# Editing a minibinder against the Tn5 transposase dimerisation domain

The target, a bacterial Tn5 transposase dimerisation domain-containing protein: MFFHVLKNACKMEALQLSHMDRVERTLVLYMVVSWRIARLMRLGRTCPELDASLFFDADEIRSAYLLSKKPRPQTPPTLNQMIRLIASLGGFLGRKSDGEPGAKTLWIGLQRTLDAAATIQALRNEGA

The starting 94-residue minibinder: MRRRLSRREKRRYILRALRRHSPEIKAAVESQARLMVRHLLREARRAGGGLSPDARLLAELAADDALPAARRALAEDFFRFFEEFLRAFEEDDD

The predicted pose of the binder on its target:
């Protein structure tokens, strides 16, 4: 699954010698995100009740709830709850027949979450 | 005019990217390691019900010792994931 996404990012049509540094940076960022998603899927299946703060910082958790327009729970969310929330931002519907989220919906949802978290951090730093 | 890269050429660029951008990889690993250690400290404080100043200092020193281990374990996990990715490219070139 993840290797198909990374292979597509390495397509020759997207690579130009005059832009190799930018392409190399993008590839590394894709590998970091793929790595995080692989860990989330593996541990989300085996240890779904772990505290989500083991995997996401406060801005990432805040961003996921903000983007989903859901109220933040009083108790810390579990890993499974965060995975399903993030995947819903990428199109995961959560129907009984859907099972657990796959890599594609997590990829889309996590990118949105990380972008929002970076924006919140930037706004906070300007206010400082 | 754009040329399609061979799988060996793509592998070479991936290895170059990893070398040139190792600080970004280290930053991602560091971020995840610090989340684990911060959570461990939070749980120790909660379970201890308000530790004495001496016990709190000892717990913080132990958490500082745990960070290098967490960093190493997560870095190894990242490069294991990367090795699986590279192996998928190598099988077609042989």
């Amino acid at each position: 699954m993840f290797f198909h996404v990374l292979k597509n990012a390495c397509k020759m049509e997207a690579l130009q010698l005059s832009h190799m540094d930018r392409v190399e940076r993008t590839l590394v960022l894709y590998m970091v995100v793929s790595w995080r998603i692989a860990r989330l899927m593996r541990l989300g299946r085996t240890c779904p009740e772990l505290d989500a703060s083991l995997f996401f910082d406060a801005d990432e958790i805040r961003s996921a709830y903000l983007l989903s327009k859901k109220p933040r729970p009083q108790t810390p969310p579990t890993l499974n709850q965060m995975i399903r929330l993030i995947a819903s931002l990428g199109g995961f519907l959560g129907r009984k027949s859907d099972g657990e989220p796959g890599a594609k919906t997590l990829w889309i949802g996590l990118q949105r979450t990380l972008d929002a978290a970076a924006t919140i951090q930037a706004l906070r730093n300007e206010g400082a | 005019m754009r040329r399609r890269l061979s799988r060996r050429e793509k592998r070479r660029y991936i290895l170059r990217a990893l070398r040139r951008h190792s600080p970004e990889i280290k930053a991602a690993v560091e971020s995840q390691a610090r989340l684990m250690v911060r959570h461990l400290l939070r749980e120790a404080r909660r379970a201890g019900g308000g530790l004495s100043p001496d016990a709190r200092l000892l717990a913080e020193l132990a958490a500082d010792d745990a960070l290098p281990a967490a960093r190493r374990a997560l870095a190894e996990d990242f490069f294991r994931f990367f090795e699986e990715f590279l192996r998928a490219f190598e099988e077609d070139d042989d």

The binder's two helices lie against a helical stretch of the target, from Met20 to Arg42, and reach the neighboring segment from Asp51 to Asp57. All structures and binding outcomes here are computed, and none has been tested experimentally. Each design edits the current lead, initially the starting sequence.

## R3Y + L35E

Binder Arg3, in a loop, has no steady contact, while Leu35 on helix 1 rests against target Phe55, Phe56 and Asp57. The design is predicted to bind far more weakly. Tyr3 only grazes the target, and Glu35 loses the phenylalanines and sits beside target Asp57. Lost hydrophobic contact and charge repulsion are the likely costs.

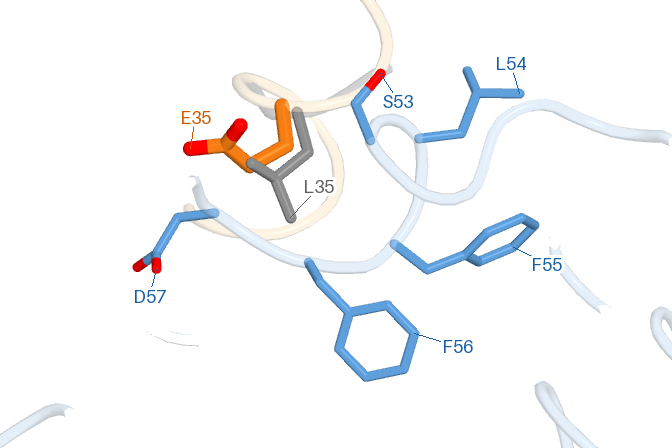
L35E near target Phe55, Phe56 and Asp57, with the old side chain gray, the new one orange and target residues blue. Only one of the repeated predictions is pictured each time, with dashes for its possible hydrogen bonds; only those that persist from model to model count as bonds in the text.

## E84S + F85Q

On binder helix 2, Glu84 brushes target Phe3, and Phe85 lies against target Phe3 and Leu6. Predicted binding is essentially unchanged. Ser84 makes no steady contact and Gln85 meets target Phe2 and Phe3, suggesting that the aromatic ring is dispensable.

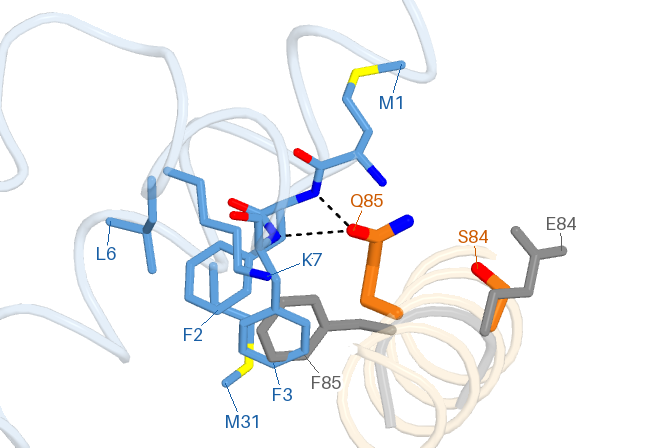
E84S and F85Q near target Phe2, Phe3 and Leu6.

## Y13R + F85L

Binder Tyr13 touches target Met20, and Phe85 contacts target Phe3 and Leu6. The modelled interface holds level. Arg13 merely skims target Leu27 and Leu85 has no steady partner, so both original contacts look peripheral.

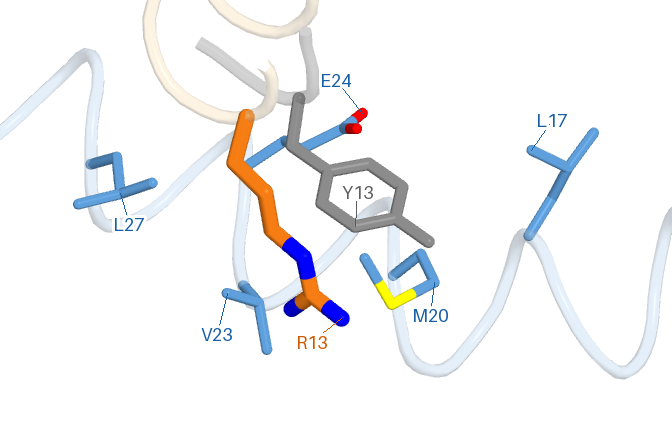
Y13R near target Met20 and Leu27.

## M36I + F81P

Binder Met36 grazes target Leu54, while Phe81 nestles among target Phe2, Ser34, Trp35 and Ala38. The pair is computed to be strongly unfavorable, and no reliable binding mode emerges. Proline is the likelier culprit, since it removes a well-packed ring and a backbone hydrogen bond within helix 2.

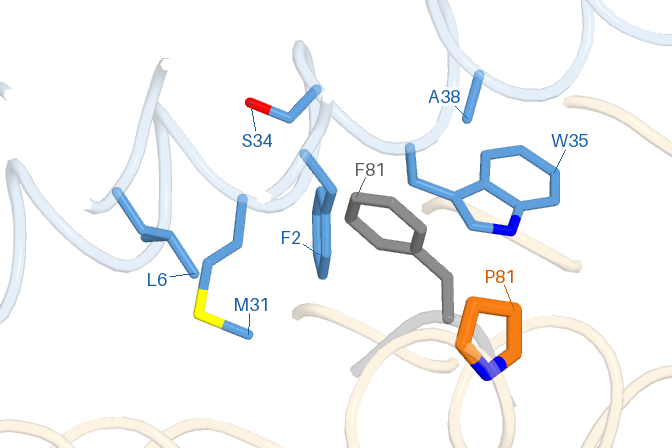
F81P near target Ser34, Trp35 and Ala38.

## I14D + L35Y

Binder Ile14 contacts target Cys10, and Leu35 covers target Phe55 through Asp57. The modelled interface deteriorates sharply. Tyr35 keeps those neighbors and adds a hydrogen bond to target Glu60, but Asp14 finds no partner, and binder Tyr13, Arg16 and Ala17 lose their contacts with target Met20 and Glu24. Either edit could have unseated this end of helix 1.

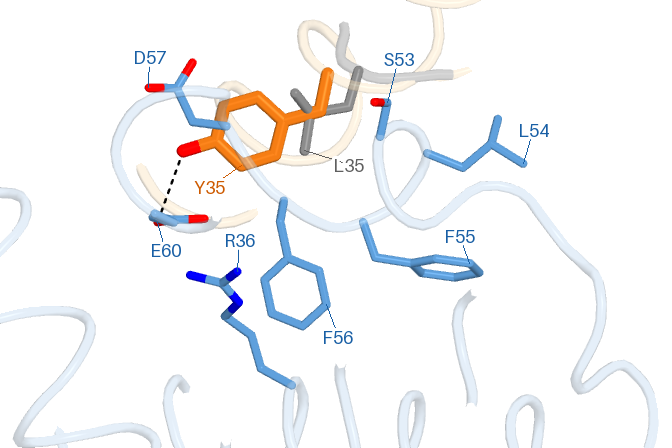
L35Y near target Phe55, Phe56, Asp57 and Glu60.

## R3K + F78R

Binder Arg3 has no regular partner, whereas Phe78 sits against target Met31, Val32 and Trp35. Predicted binding is much weaker, and the binder cannot be placed with confidence. The lysine swap is conservative, so the probable cause is arginine's charge on a hydrophobic surface.

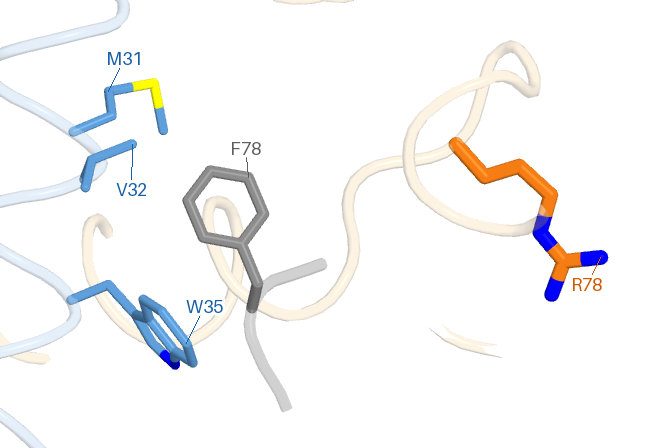
F78R overlaid on the current lead's pose, near target Met31, Val32 and Trp35.

## R7Q + Q32L

Binder Arg7 makes no lasting contact. Gln32 lies along target Trp35 and Arg36 and hydrogen-bonds to target Arg39. These edits are computed to be highly unfavorable, leaving the pose uncertain. Leucine cannot make glutamine's hydrogen bond, which may explain the loss.

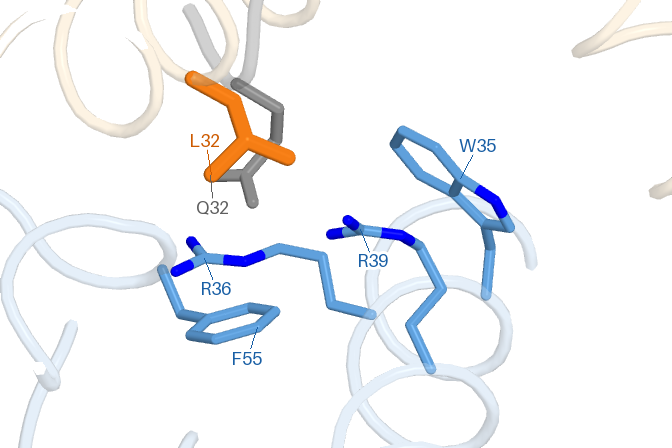
Q32L overlaid on the current lead's pose, near target Trp35, Arg36 and Arg39.

## M36I + F85Q

Binder Met36 only just reaches target Leu54, and Phe85 rests on target Phe3 and Leu6. This design is predicted to bind more tightly and becomes the current lead.

Binder Ile36 and Leu35 now both pack against target Leu54, while Gln85 has no steady contact and His39 loses its hydrogen bond to target Ser53. Better packing around Leu54 is a plausible explanation, especially as F85Q appeared earlier in a neutral pair, but neither edit is tested alone.

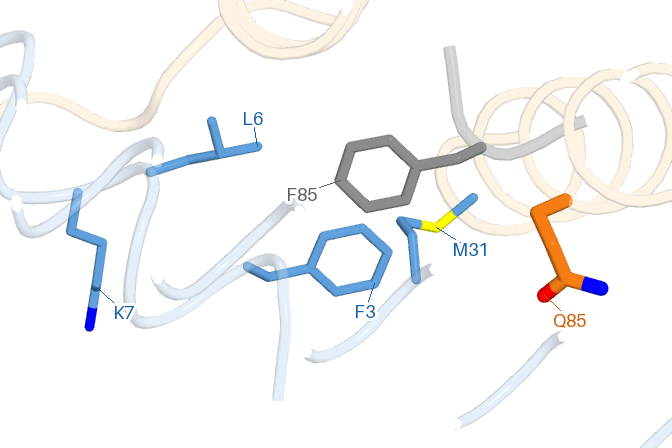
F85Q near target Phe3 and Leu6.

## R3G + H21Y

Binder Arg3 lacks a steady contact, and His21 lies over target Glu24, Arg25 and Val28. Predicted affinity stays about the same. Gly3 brushes target Lys11, while Tyr21 keeps histidine's contacts and hydrogen-bonds to the backbone of target Asp21. Either ring seems to serve here.

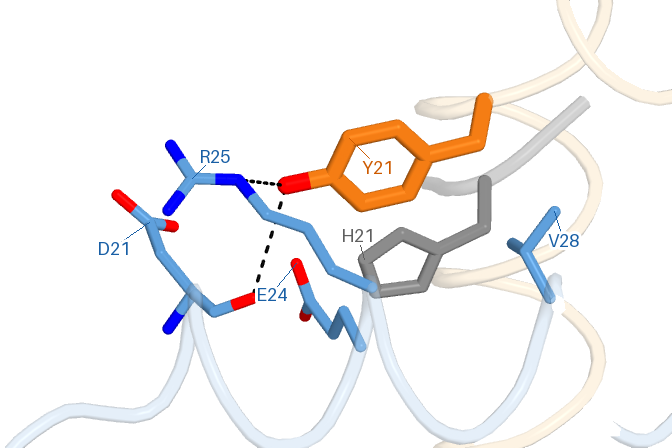
H21Y near target Asp21, Glu24, Arg25 and Val28.

## L18I + L74Y

In the current lead, binder Leu18 grazes target Val28, and Leu74 contacts target Trp35 and Arg39. The modelled interface deteriorates. Yet Ile18 reaches target Met31, and Tyr74 keeps both partners while adding a hydrogen bond to Arg39. The contacts do not explain the decline.

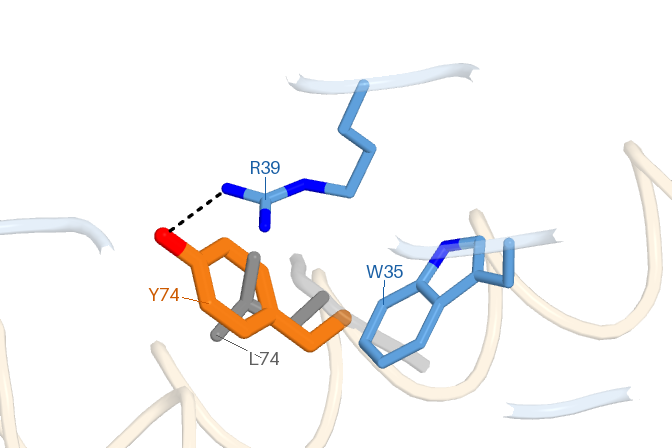
L74Y near target Trp35 and Arg39.

## Q32Y + L35R

Binder Gln32 engages target Trp35, Arg36 and Arg39, and Leu35 now spans target Leu54 through Asp57. The design is predicted to bind far more weakly, with no dependable pose. Tyrosine may fit poorly in glutamine's place, and arginine brings charge to a largely hydrophobic patch. Either could be responsible.

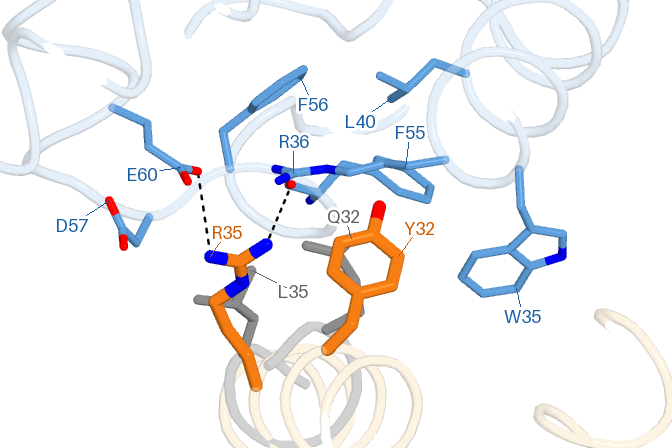
Q32Y and L35R near target Trp35, Arg36, Phe55 and Asp57.

## M1L + E24I

Binder Met1 has no steady contact, and the binder's Glu24 lightly touches target Arg25 and Val28. The modelled interface improves, and both edits are carried into the current lead.

Leu1 remains unengaged, but Ile24 packs against target Arg25, Val28 and Leu29. Elsewhere, binder Asp77 gains a salt bridge to target Arg39. The benefit probably comes from isoleucine covering nonpolar surface that suits glutamate poorly, though the pairing leaves this unproven.

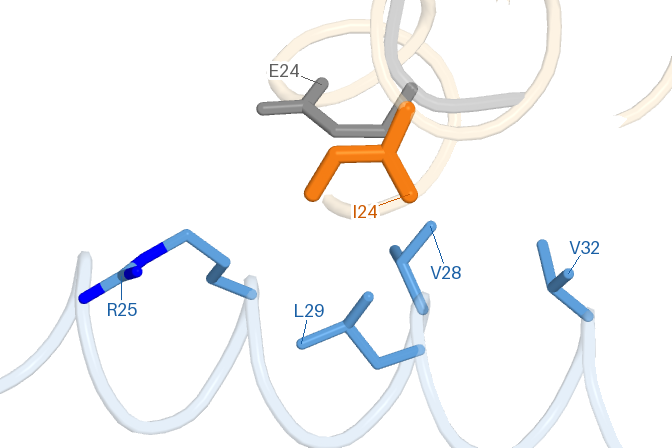
E24I near target Arg25, Val28 and Leu29.

## L74M + F78M

Binder Leu74 rests on target Trp35 and Arg39, and Phe78 on target Met31, Val32 and Trp35. The pair is computed to be roughly neutral, so the current lead stands. Met74 keeps both partners, Met78 keeps only Trp35, and the salt bridge from binder Asp77 to target Arg39 disappears. Flexible hydrophobic side chains apparently cover the tryptophan well enough.

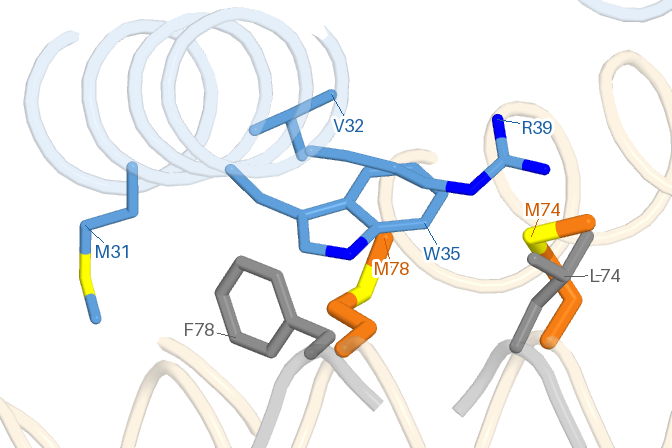
L74M and F78M near target Met31, Val32, Trp35 and Arg39.

## H39S + R42S

Binder His39 contacts target Asp51 and Leu54, and the binder's Arg42 hydrogen-bonds to target Ser53. This version is predicted to bind more weakly. Ser39 takes over the bond to Ser53 and still touches Leu54, but Ser42 loses contact, and binder Leu35 slips off Leu54. The short side chains probably cover this edge less well.

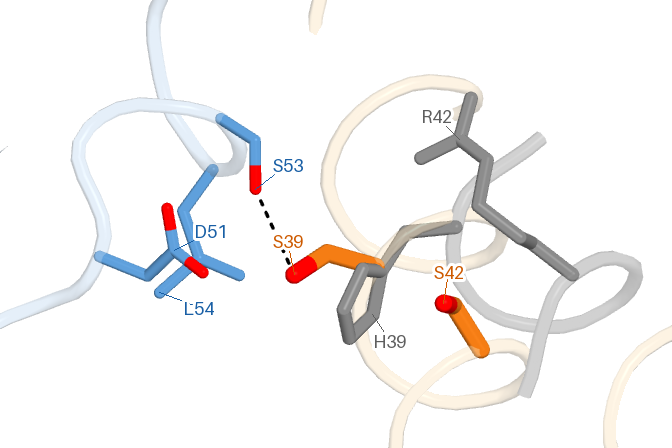
H39S and R42S near target Asp51, Ser53 and Leu54.

## L74I + D77L

Binder Leu74 lies against target Trp35 and Arg39. Asp77 hydrogen-bonds to that tryptophan and forms salt bridges with target Arg39 and Arg42. The modelled interface deteriorates severely, and no convincing pose remains. Leu77 can make none of those polar interactions, the likeliest reason, although Ile74 may contribute.

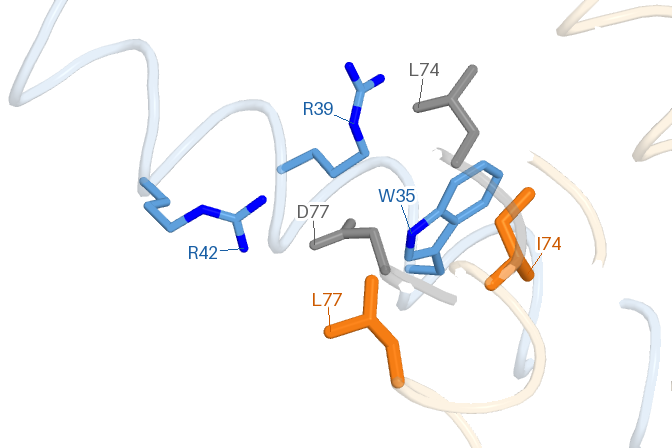
L74I and D77L overlaid on the current lead's pose, near target Trp35, Arg39 and Arg42.

## I24Y + Q32D

Binder Ile24 covers target Arg25, Val28 and Leu29, while Gln32 lies along target Trp35 and Arg36 and bonds to Arg39. The combination is computed to be very unfavorable. Tyr24 retains only Arg25. Asp32 forms a salt bridge with Arg39 but loses glutamine's packing, and binder Asp77 loses its own bridge to that arginine. The new charge pair seems a poor trade for the lost contacts.

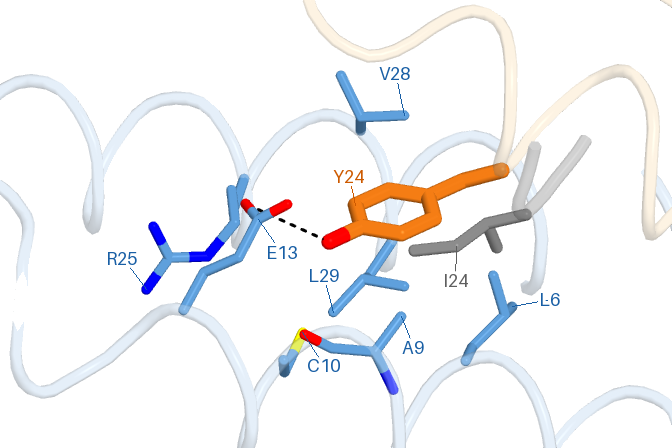
I24Y near target Arg25, Val28 and Leu29.

## What this target wants from a binder

The best design carries M1L + E24I + M36I + F85Q. It is predicted to bind far more tightly than the start, with a confidently modelled interface.

Its sequence: LRRRLSRREKRRYILRALRRHSPIIKAAVESQARLIVRHLLREARRAGGGLSPDARLLAELAADDALPAARRALAEDFFRFFEEQLRAFEEDDD

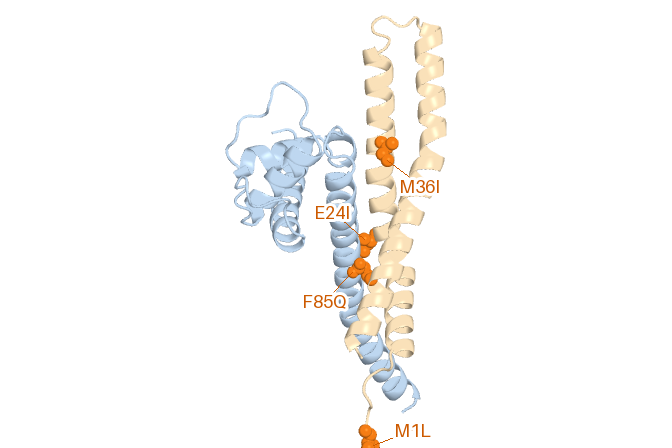
The final complex, with the target pale blue, the binder pale orange and side chains differing from the start as orange spheres.

Because the edits come in pairs, preferences at single positions are inferences. The predictions favor hydrophobic cover along the target helix: binder Ile24 against target Val28 and Leu29, and binder Leu74, Phe78 and Phe81 around target Trp35, with methionine tolerated at 74 and 78. Beside target Leu54 and Phe55, they favor aliphatic residues at binder positions 35 and 36.

The favored polar anchors are binder Gln32 and Asp77, facing target Trp35 and its neighboring arginines, with binder His39 and Arg42 near target Ser53. Binder positions 3, 13, 84 and 85 appear permissive, and 21 accepts histidine or tyrosine.

The predictions argue against charge at binder positions 35 and 78, proline at 81, tyrosine at 24, and replacing Gln32 or Asp77. An added hydrogen bond or salt bridge is no guarantee of tighter predicted binding, particularly when packing is lost to make it.